# Substitutions in a minibinder for a YbgC/FadM thioesterase

The target is a YbgC/FadM family acyl-CoA thioesterase from Clostridiaceae.

Target sequence: MKSISKIKVRYAETDAMQVVHHANYYIYFEVAREDFIEQFGITYKEMEDQGIMMPLVETQCKYIDAARYGDNLIIETEYDEITPIKVSLKYTVKRENHNKLVATGKTLQTFVDSKTFKIINIKKVHPEIWSKLTKY

Starting binder: GPRPPPEITVRIRFEIERPGEVLRVDIEVTVSDGSPAEVTAAVRDDTFSFVVRFGDYRLADPVNLFS

In silico complex, binder last:
Amino acid sequence: MKSISKIKVRYAETDAMQVVHHANYYIYFEVAREDFIEQFGITYKEMEDQGIMMPLVETQCKYIDAARYGDNLIIETEYDEITPIKVSLKYTVKRENHNKLVATGKTLQTFVDSKTFKIINIKKVHPEIWSKLTKY
Amino acid sequence: GPRPPPEITVRIRFEIERPGEVLRVDIEVTVSDGSPAEVTAAVRDDTFSFVVRFGDYRLADPVNLFS
């Protein structure tokens, strides 16, 4: 399953040459990840309310081309891997005009108990959430 | 004609004790033309920031891990 997120680059996200500051891609990935999870009918807030968090453990971005103020970016997000203890996502960032590749990324999150911050097996602890995340 | 800029991959691994508390950050930078990169990083008030320098290029900005 793939989600599509659209982001318009804002001036505050750019340097004096109107090029996106590279670290903003990690913020764009966060937006895309939230959109991706919400398509399963679950929000981060709902998971947290049920005692589950998904902290970011690893993130990477390959910067291929520049994005500039005023660009519309399309971010395609999909599972790289999902297991009962971790979620790996991959991101493809393209400029909407001419569908030009700008960046790619990957993130790794774990499932943890929000009180103890220890890794949990979500399939055992919350099988309904697990079912939603793996149902397409 | 002019050469395209090199492709840059930044991989960041976070060692996290609990929400909002980062114990350690490991940053790995790969530049496609083999240029060396220098990295500095800091964590302050749940905000992670880093600066990477390579050749004539610079990457910089704060990143919030949990928002």

All structures and effects on binding described here are computed predictions, untested by experiment.

## 1. I8L

Binder residue I8, in strand 1, forms a backbone hydrogen bond with target Y63. With leucine in its place, the mutant ranks worse than the starting design, which remains the parent.

L8 keeps the bond and adds packing against Y63, but the binder shifts on the target. Isoleucine, being β-branched, may hold the strand in a more suitable shape.

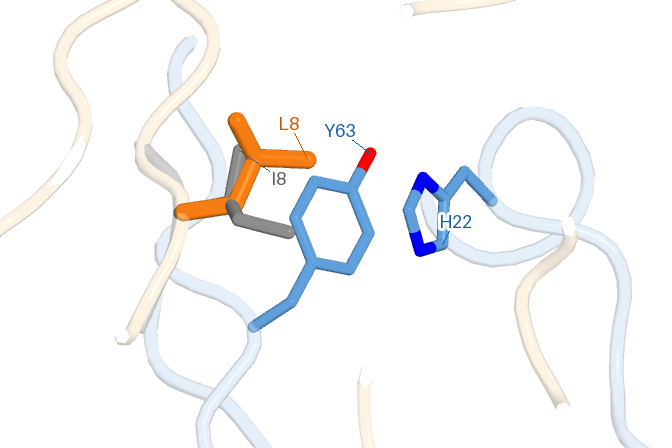
I8L beside target H22 and Y63, with the old side chain gray, the new one orange and target residues blue. Throughout, dashed lines are the polar contacts of just the one model drawn; only those that persist from model to model count as bonds in the text.

## 2. P2R, I12T and D61E

The binder's P2 lies in a loop without steady target contact. Its I12, in strand 1, touches target Y26 and T59 and pairs with the T59 backbone, while its D61, in strand 5, touches target A23. The triple mutant ranks better and becomes the parent.

R2 stays free, and T12 keeps only the backbone bond. E61 now lies against target A23 through Y26 and Y63, hydrogen-bonding to Y63 and the backbone of N24 and Y25. Binder R58 and A60 gain backbone bonds to target H21 and A23, although binder R11 loses its salt bridge to target E58. Glutamate's extra reach plausibly anchors strand 5, but the three contributions cannot be separated.

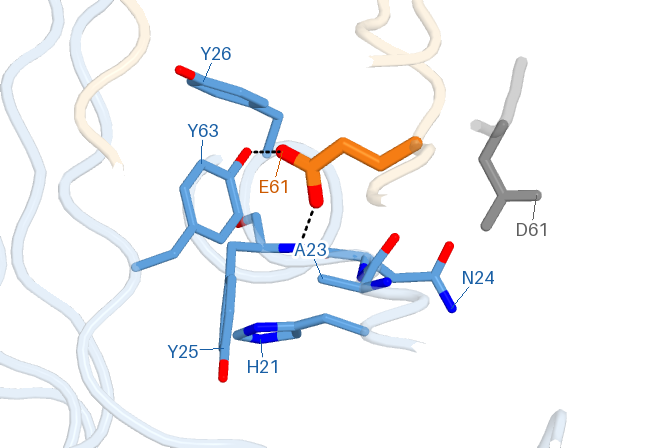
D61E with target H21, A23, N24, Y25, Y26 and Y63.

## 3. F14M, D56S and L59K

In binder strand 1, F14 rests against target L56 and V57 and pairs with the V57 backbone. Binder loop residue D56 grazes target Q18 and V19, and L59, in strand 5, contacts target Y63. By the score, this mutant is far inferior to the parent and is dropped.

No reliable complex emerges. Losing an aromatic ring or putting a charge in place of leucine could each disturb nonpolar packing.

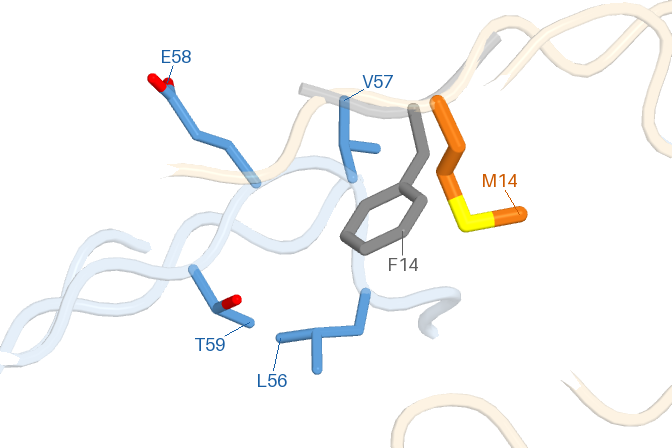
F14M with target L56, V57, E58 and T59.

## 4. R13V, R18L and Y57V

Two arginines of binder strand 1 change: R13, which packs and forms a salt bridge with target E58, and R18, which leans on target F117. Binder Y57, in strand 5, only brushes target V19. The combination ranks far worse, so the parent stands.

The mutant cannot be placed with confidence. Removing the charge opposite E58 is one possible cause among the three changes.

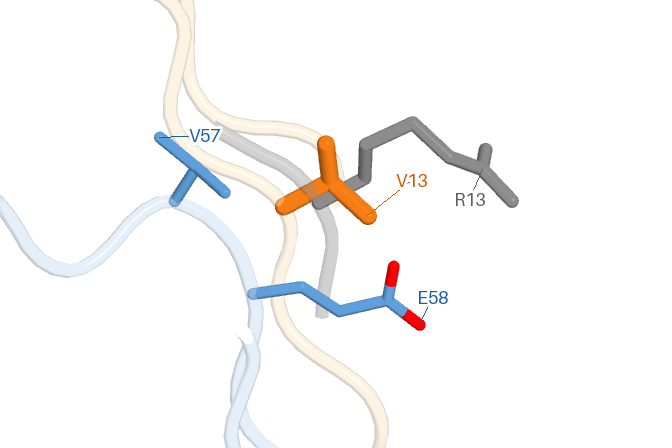
R13V beside target V57 and E58.

## 5. R13Y, F50V and L65M

Binder R13 pairs with target E58, and F50, in strand 4, lies against target Y26. Binder loop residue L65 makes a backbone bond to target L56. Replacing all three gives a far inferior score, and none of the substitutions is kept.

The modeled arrangement is too uncertain to assign contacts. Tyrosine cannot reproduce the salt bridge, and valine may be too short to reach Y26, but neither effect is isolated.

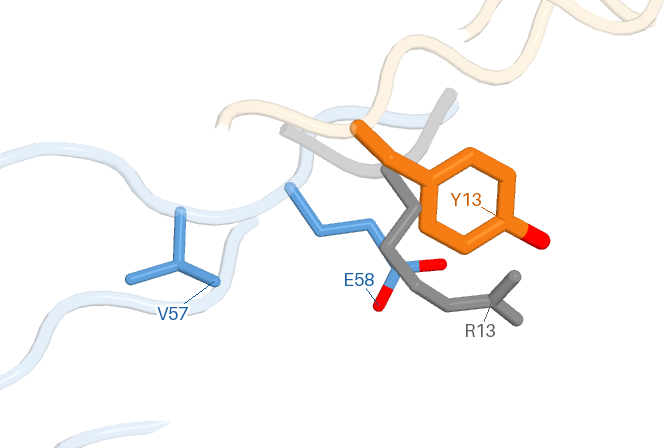
R13Y beside target V57 and E58.

## 6. F14M

Here the binder's F14, whose ring covers target L56 and V57, changes alone. The mutant ranks far worse than the parent and is discarded.

It has no dependable pose, so F14M suffices to cause a loss like that in mutant 3, whatever D56S and L59K contribute. Methionine is also hydrophobic, which suggests that this patch favors the broad, rigid shape of a ring.

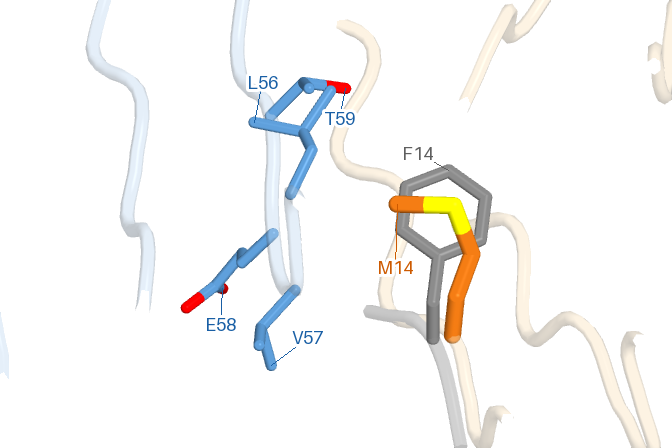
F14M alongside target residues L56 through T59.

## 7. D56W

The binder's D56 sits in a loop at the edge of the interface, in faint contact with target Q18 and V19. Tryptophan here is far inferior by the score, and aspartate stays.

No trustworthy placement is found, and such light contacts do little to explain why. The loop may need a small polar residue to turn properly.

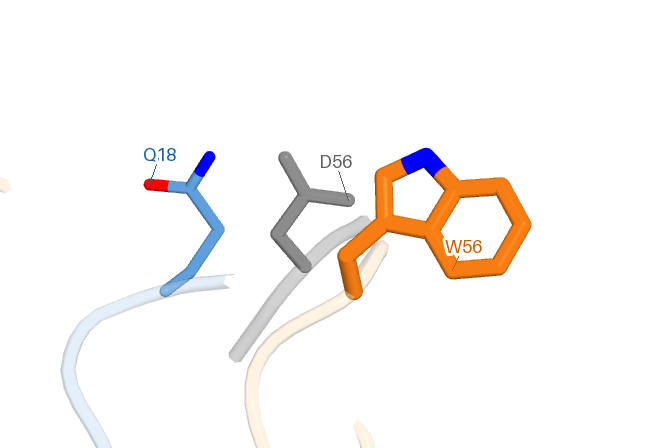
D56W laid onto the parent's pose, near target Q18.

## 8. R3P

R3, in the binder's N-terminal loop, has no persistent partner on the target. The proline mutant ranks far worse, leaving the parent unchanged.

Its position on the target is unresolved, and the contacts offer no explanation. An effect on the tail's flexibility or charge is conceivable.

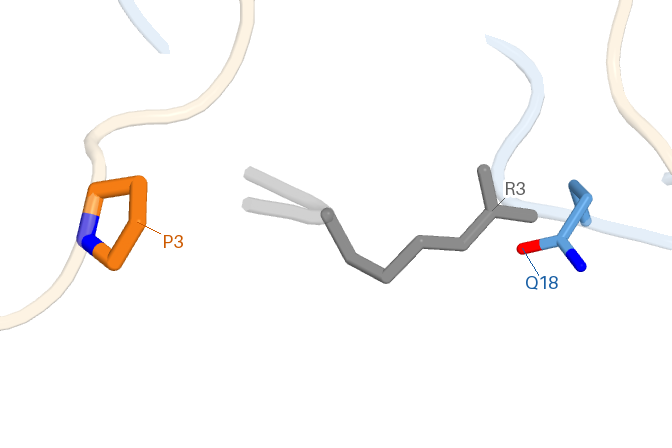
R3P superimposed on the parent's pose, with target Q18.

## 9. V10F

V10, in binder strand 1, shares a backbone bond with target C61 and nestles against target Y63. Phenylalanine makes the design far inferior by the score and is not adopted.

The prediction yields no convincing complex. A large ring probably crowds the space beside Y63, disrupting the strand pairing.

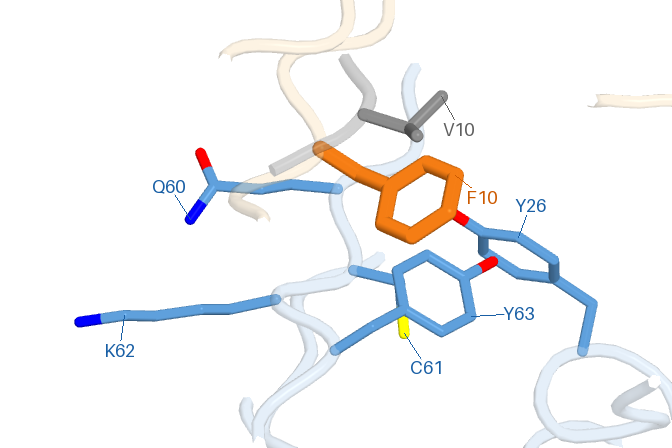
V10F laid onto the parent's pose, with target Y26, Q60, C61, K62 and Y63.

## 10. F66A

From the binder's C-terminal loop, F66 contacts target M53, P55 and F117. Trimmed to alanine, the mutant ranks worse, and the parent is retained.

A66 makes no steady contact. Binder N64 also loses its hydrogen bond to target E30, among other rearrangements, while binder T12 gains one to target Y26. The gains apparently cannot make up for uncovering a nonpolar patch.

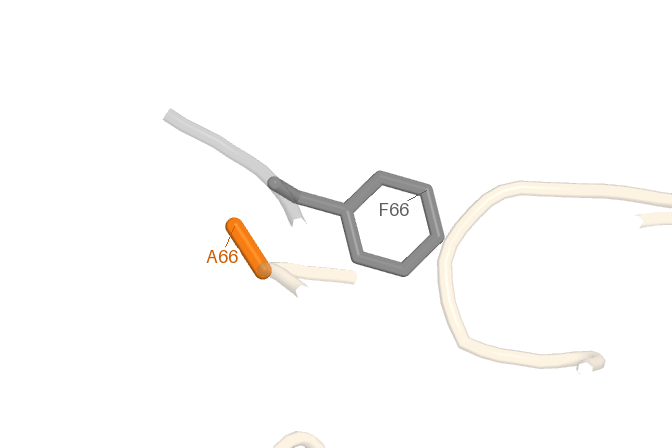
F66A, with the parent laid onto the mutant's pose and no target residue near enough to draw.

## 11. P62R

P62, in binder strand 5, sits against target I27. The arginine mutant is superior by the score and takes over as parent.

R62 only skims target Y26 and I27, so new contacts do not account for the gain. Removing proline restores a backbone NH and may relax the strand next to binder E61.

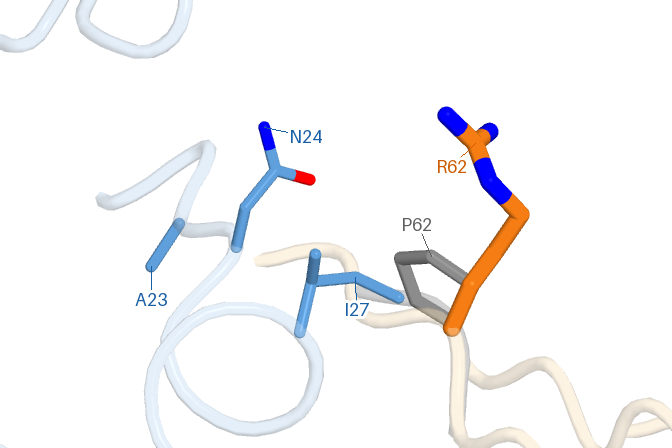
P62R with target A23, N24 and I27.

## 12. I16P

I16, in binder strand 1, presses against target F117. With proline there, the design ranks worse than the parent, which keeps its isoleucine.

P16 loses F117 and makes only a glancing contact with target L56, although binder F14 gains contact with target T59 and binder S67 bonds to target E30. Lost hydrophobic packing and proline's poor fit in strands are both likely costs.

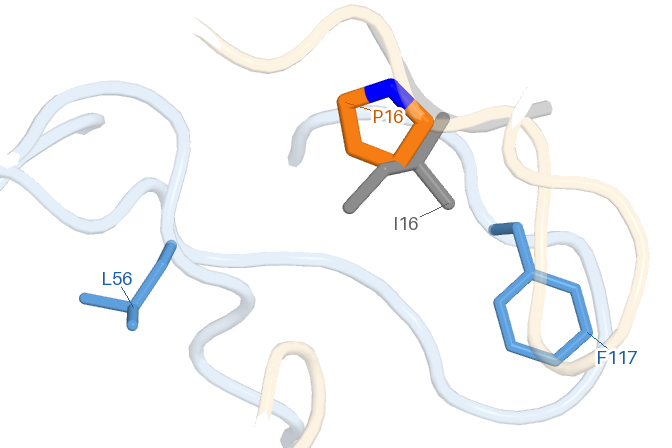
I16P with target L56 and F117.

## 13. L59T

In the current parent, L59 of strand 5 touches target H21 and Y63. The threonine mutant ranks about level with the parent and does not replace it.

The threonine still meets Y63 but loses H21. Binder Y57 also leaves target V19, and binder R58 loses its backbone bond to H21. These contacts seem dispensable, or else threonine's preference for strands offsets their loss.

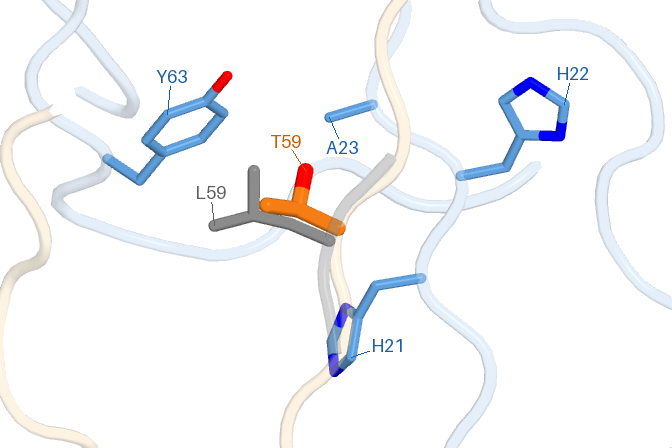
L59T with target H21, H22, A23 and Y63.

## 14. T12R

Binder T12, in strand 1, contacts the target through a backbone bond to T59. Substituting arginine produces a far inferior score, so threonine remains.

No well-defined pose results. Isoleucine and threonine both support strand pairing here, suggesting that the site accepts compact β-branched residues but cannot house a long, charged one.

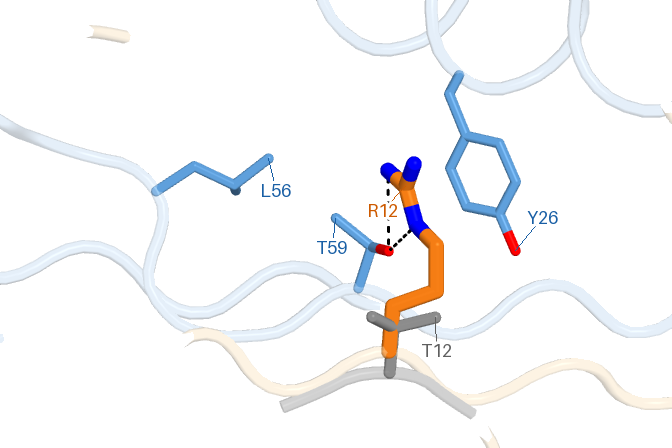
T12R with target Y26, L56 and T59.

## 15. V63M

V63, in binder strand 5, lies against target Y26. The methionine mutant ranks better and is the new parent.

M63 keeps Y26 and also reaches target L56, while the hydrogen bond to target E30 passes from binder N64 to S67. The longer, flexible side chain probably fills nonpolar space between Y26 and L56 that valine leaves open.

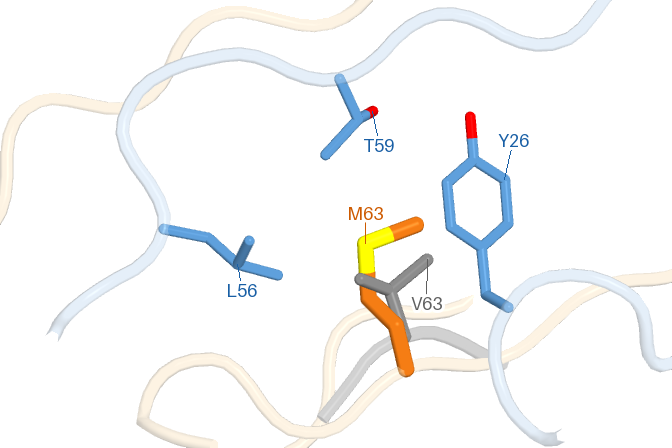
V63M with target Y26, L56 and T59.

## 16. R13D, I16P and E61A

In the parent's strand 1, R13 rests on target E58 and I16 on target F117. Its E61, in strand 5, contacts target A23 through Y26 and hydrogen-bonds to Y63 and the backbone of N24, Y25 and Y26. Together the substitutions rank far worse and are rejected.

The binder shifts, none of the new residues holds a steady contact, and binder R11, R18 and R58 lose interactions too. Aspartate may repel E58, and alanine cannot supply glutamate's hydrogen bonds. Only I16P has been shown to be unfavorable alone.

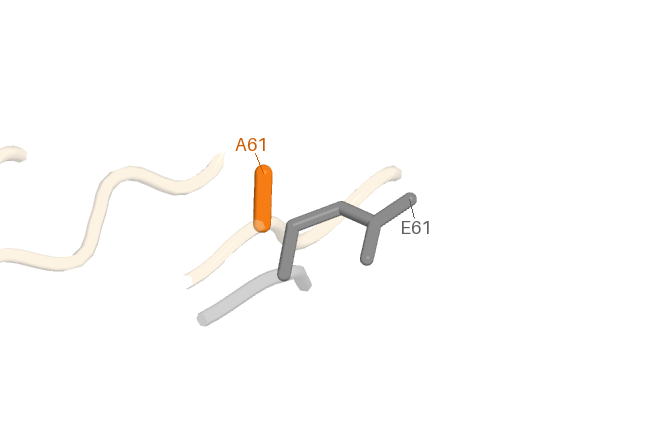
E61A, with the parent laid onto the mutant's pose and no target residue near enough to draw.

## The resulting design and what the predictions favor

The best design is mutant 15, which carries P2R, I12T, D61E, P62R and V63M. It ranks far better than the start, and its interface is predicted with confidence.

Final binder: GRRPPPEITVRTRFEIERPGEVLRVDIEVTVSDGSPAEVTAAVRDDTFSFVVRFGDYRLAERMNLFS

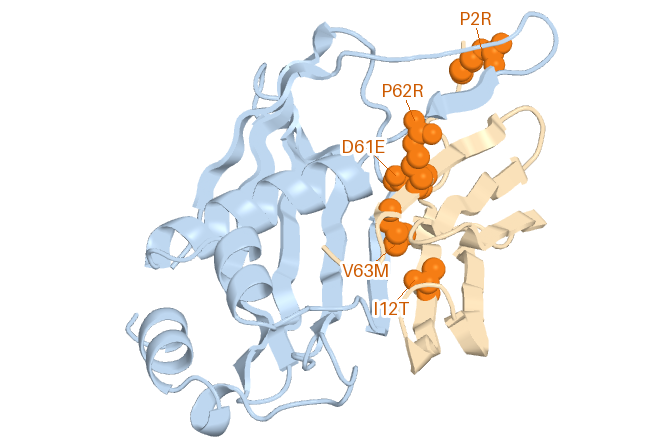
The final complex, with the target pale blue, the binder pale orange and side chains that differ from the start as orange spheres.

The predictions favor a binder that pairs its backbone with two stretches of the target. Binder I8, V10, T12 and F14 bond to target Y63, C61, T59 and V57, while binder R58 and A60 bond along target V19, H21 and A23. Compact β-branched side chains suit binder positions 8, 10 and 12. Glutamate at 61 appears well matched to target Y63 and the N24 to Y26 backbone, though it is never changed alone. Arginine at 13, opposite target E58, likewise has support only from combined substitutions.

Nonpolar side chains complete the modeled interface. The favored binder has phenylalanine at 14 over target L56 and V57, isoleucine at 16 against F117, methionine at 63 spanning Y26 and L56, and phenylalanine at 66 covering M53, P55 and F117. Binder position 59 accepts leucine or threonine.

The predictions argue against proline at binder positions 3, 16 and 62, bulky rings at 10 and 56, a long charged residue at 12, and removal of the ring at 14 or 66.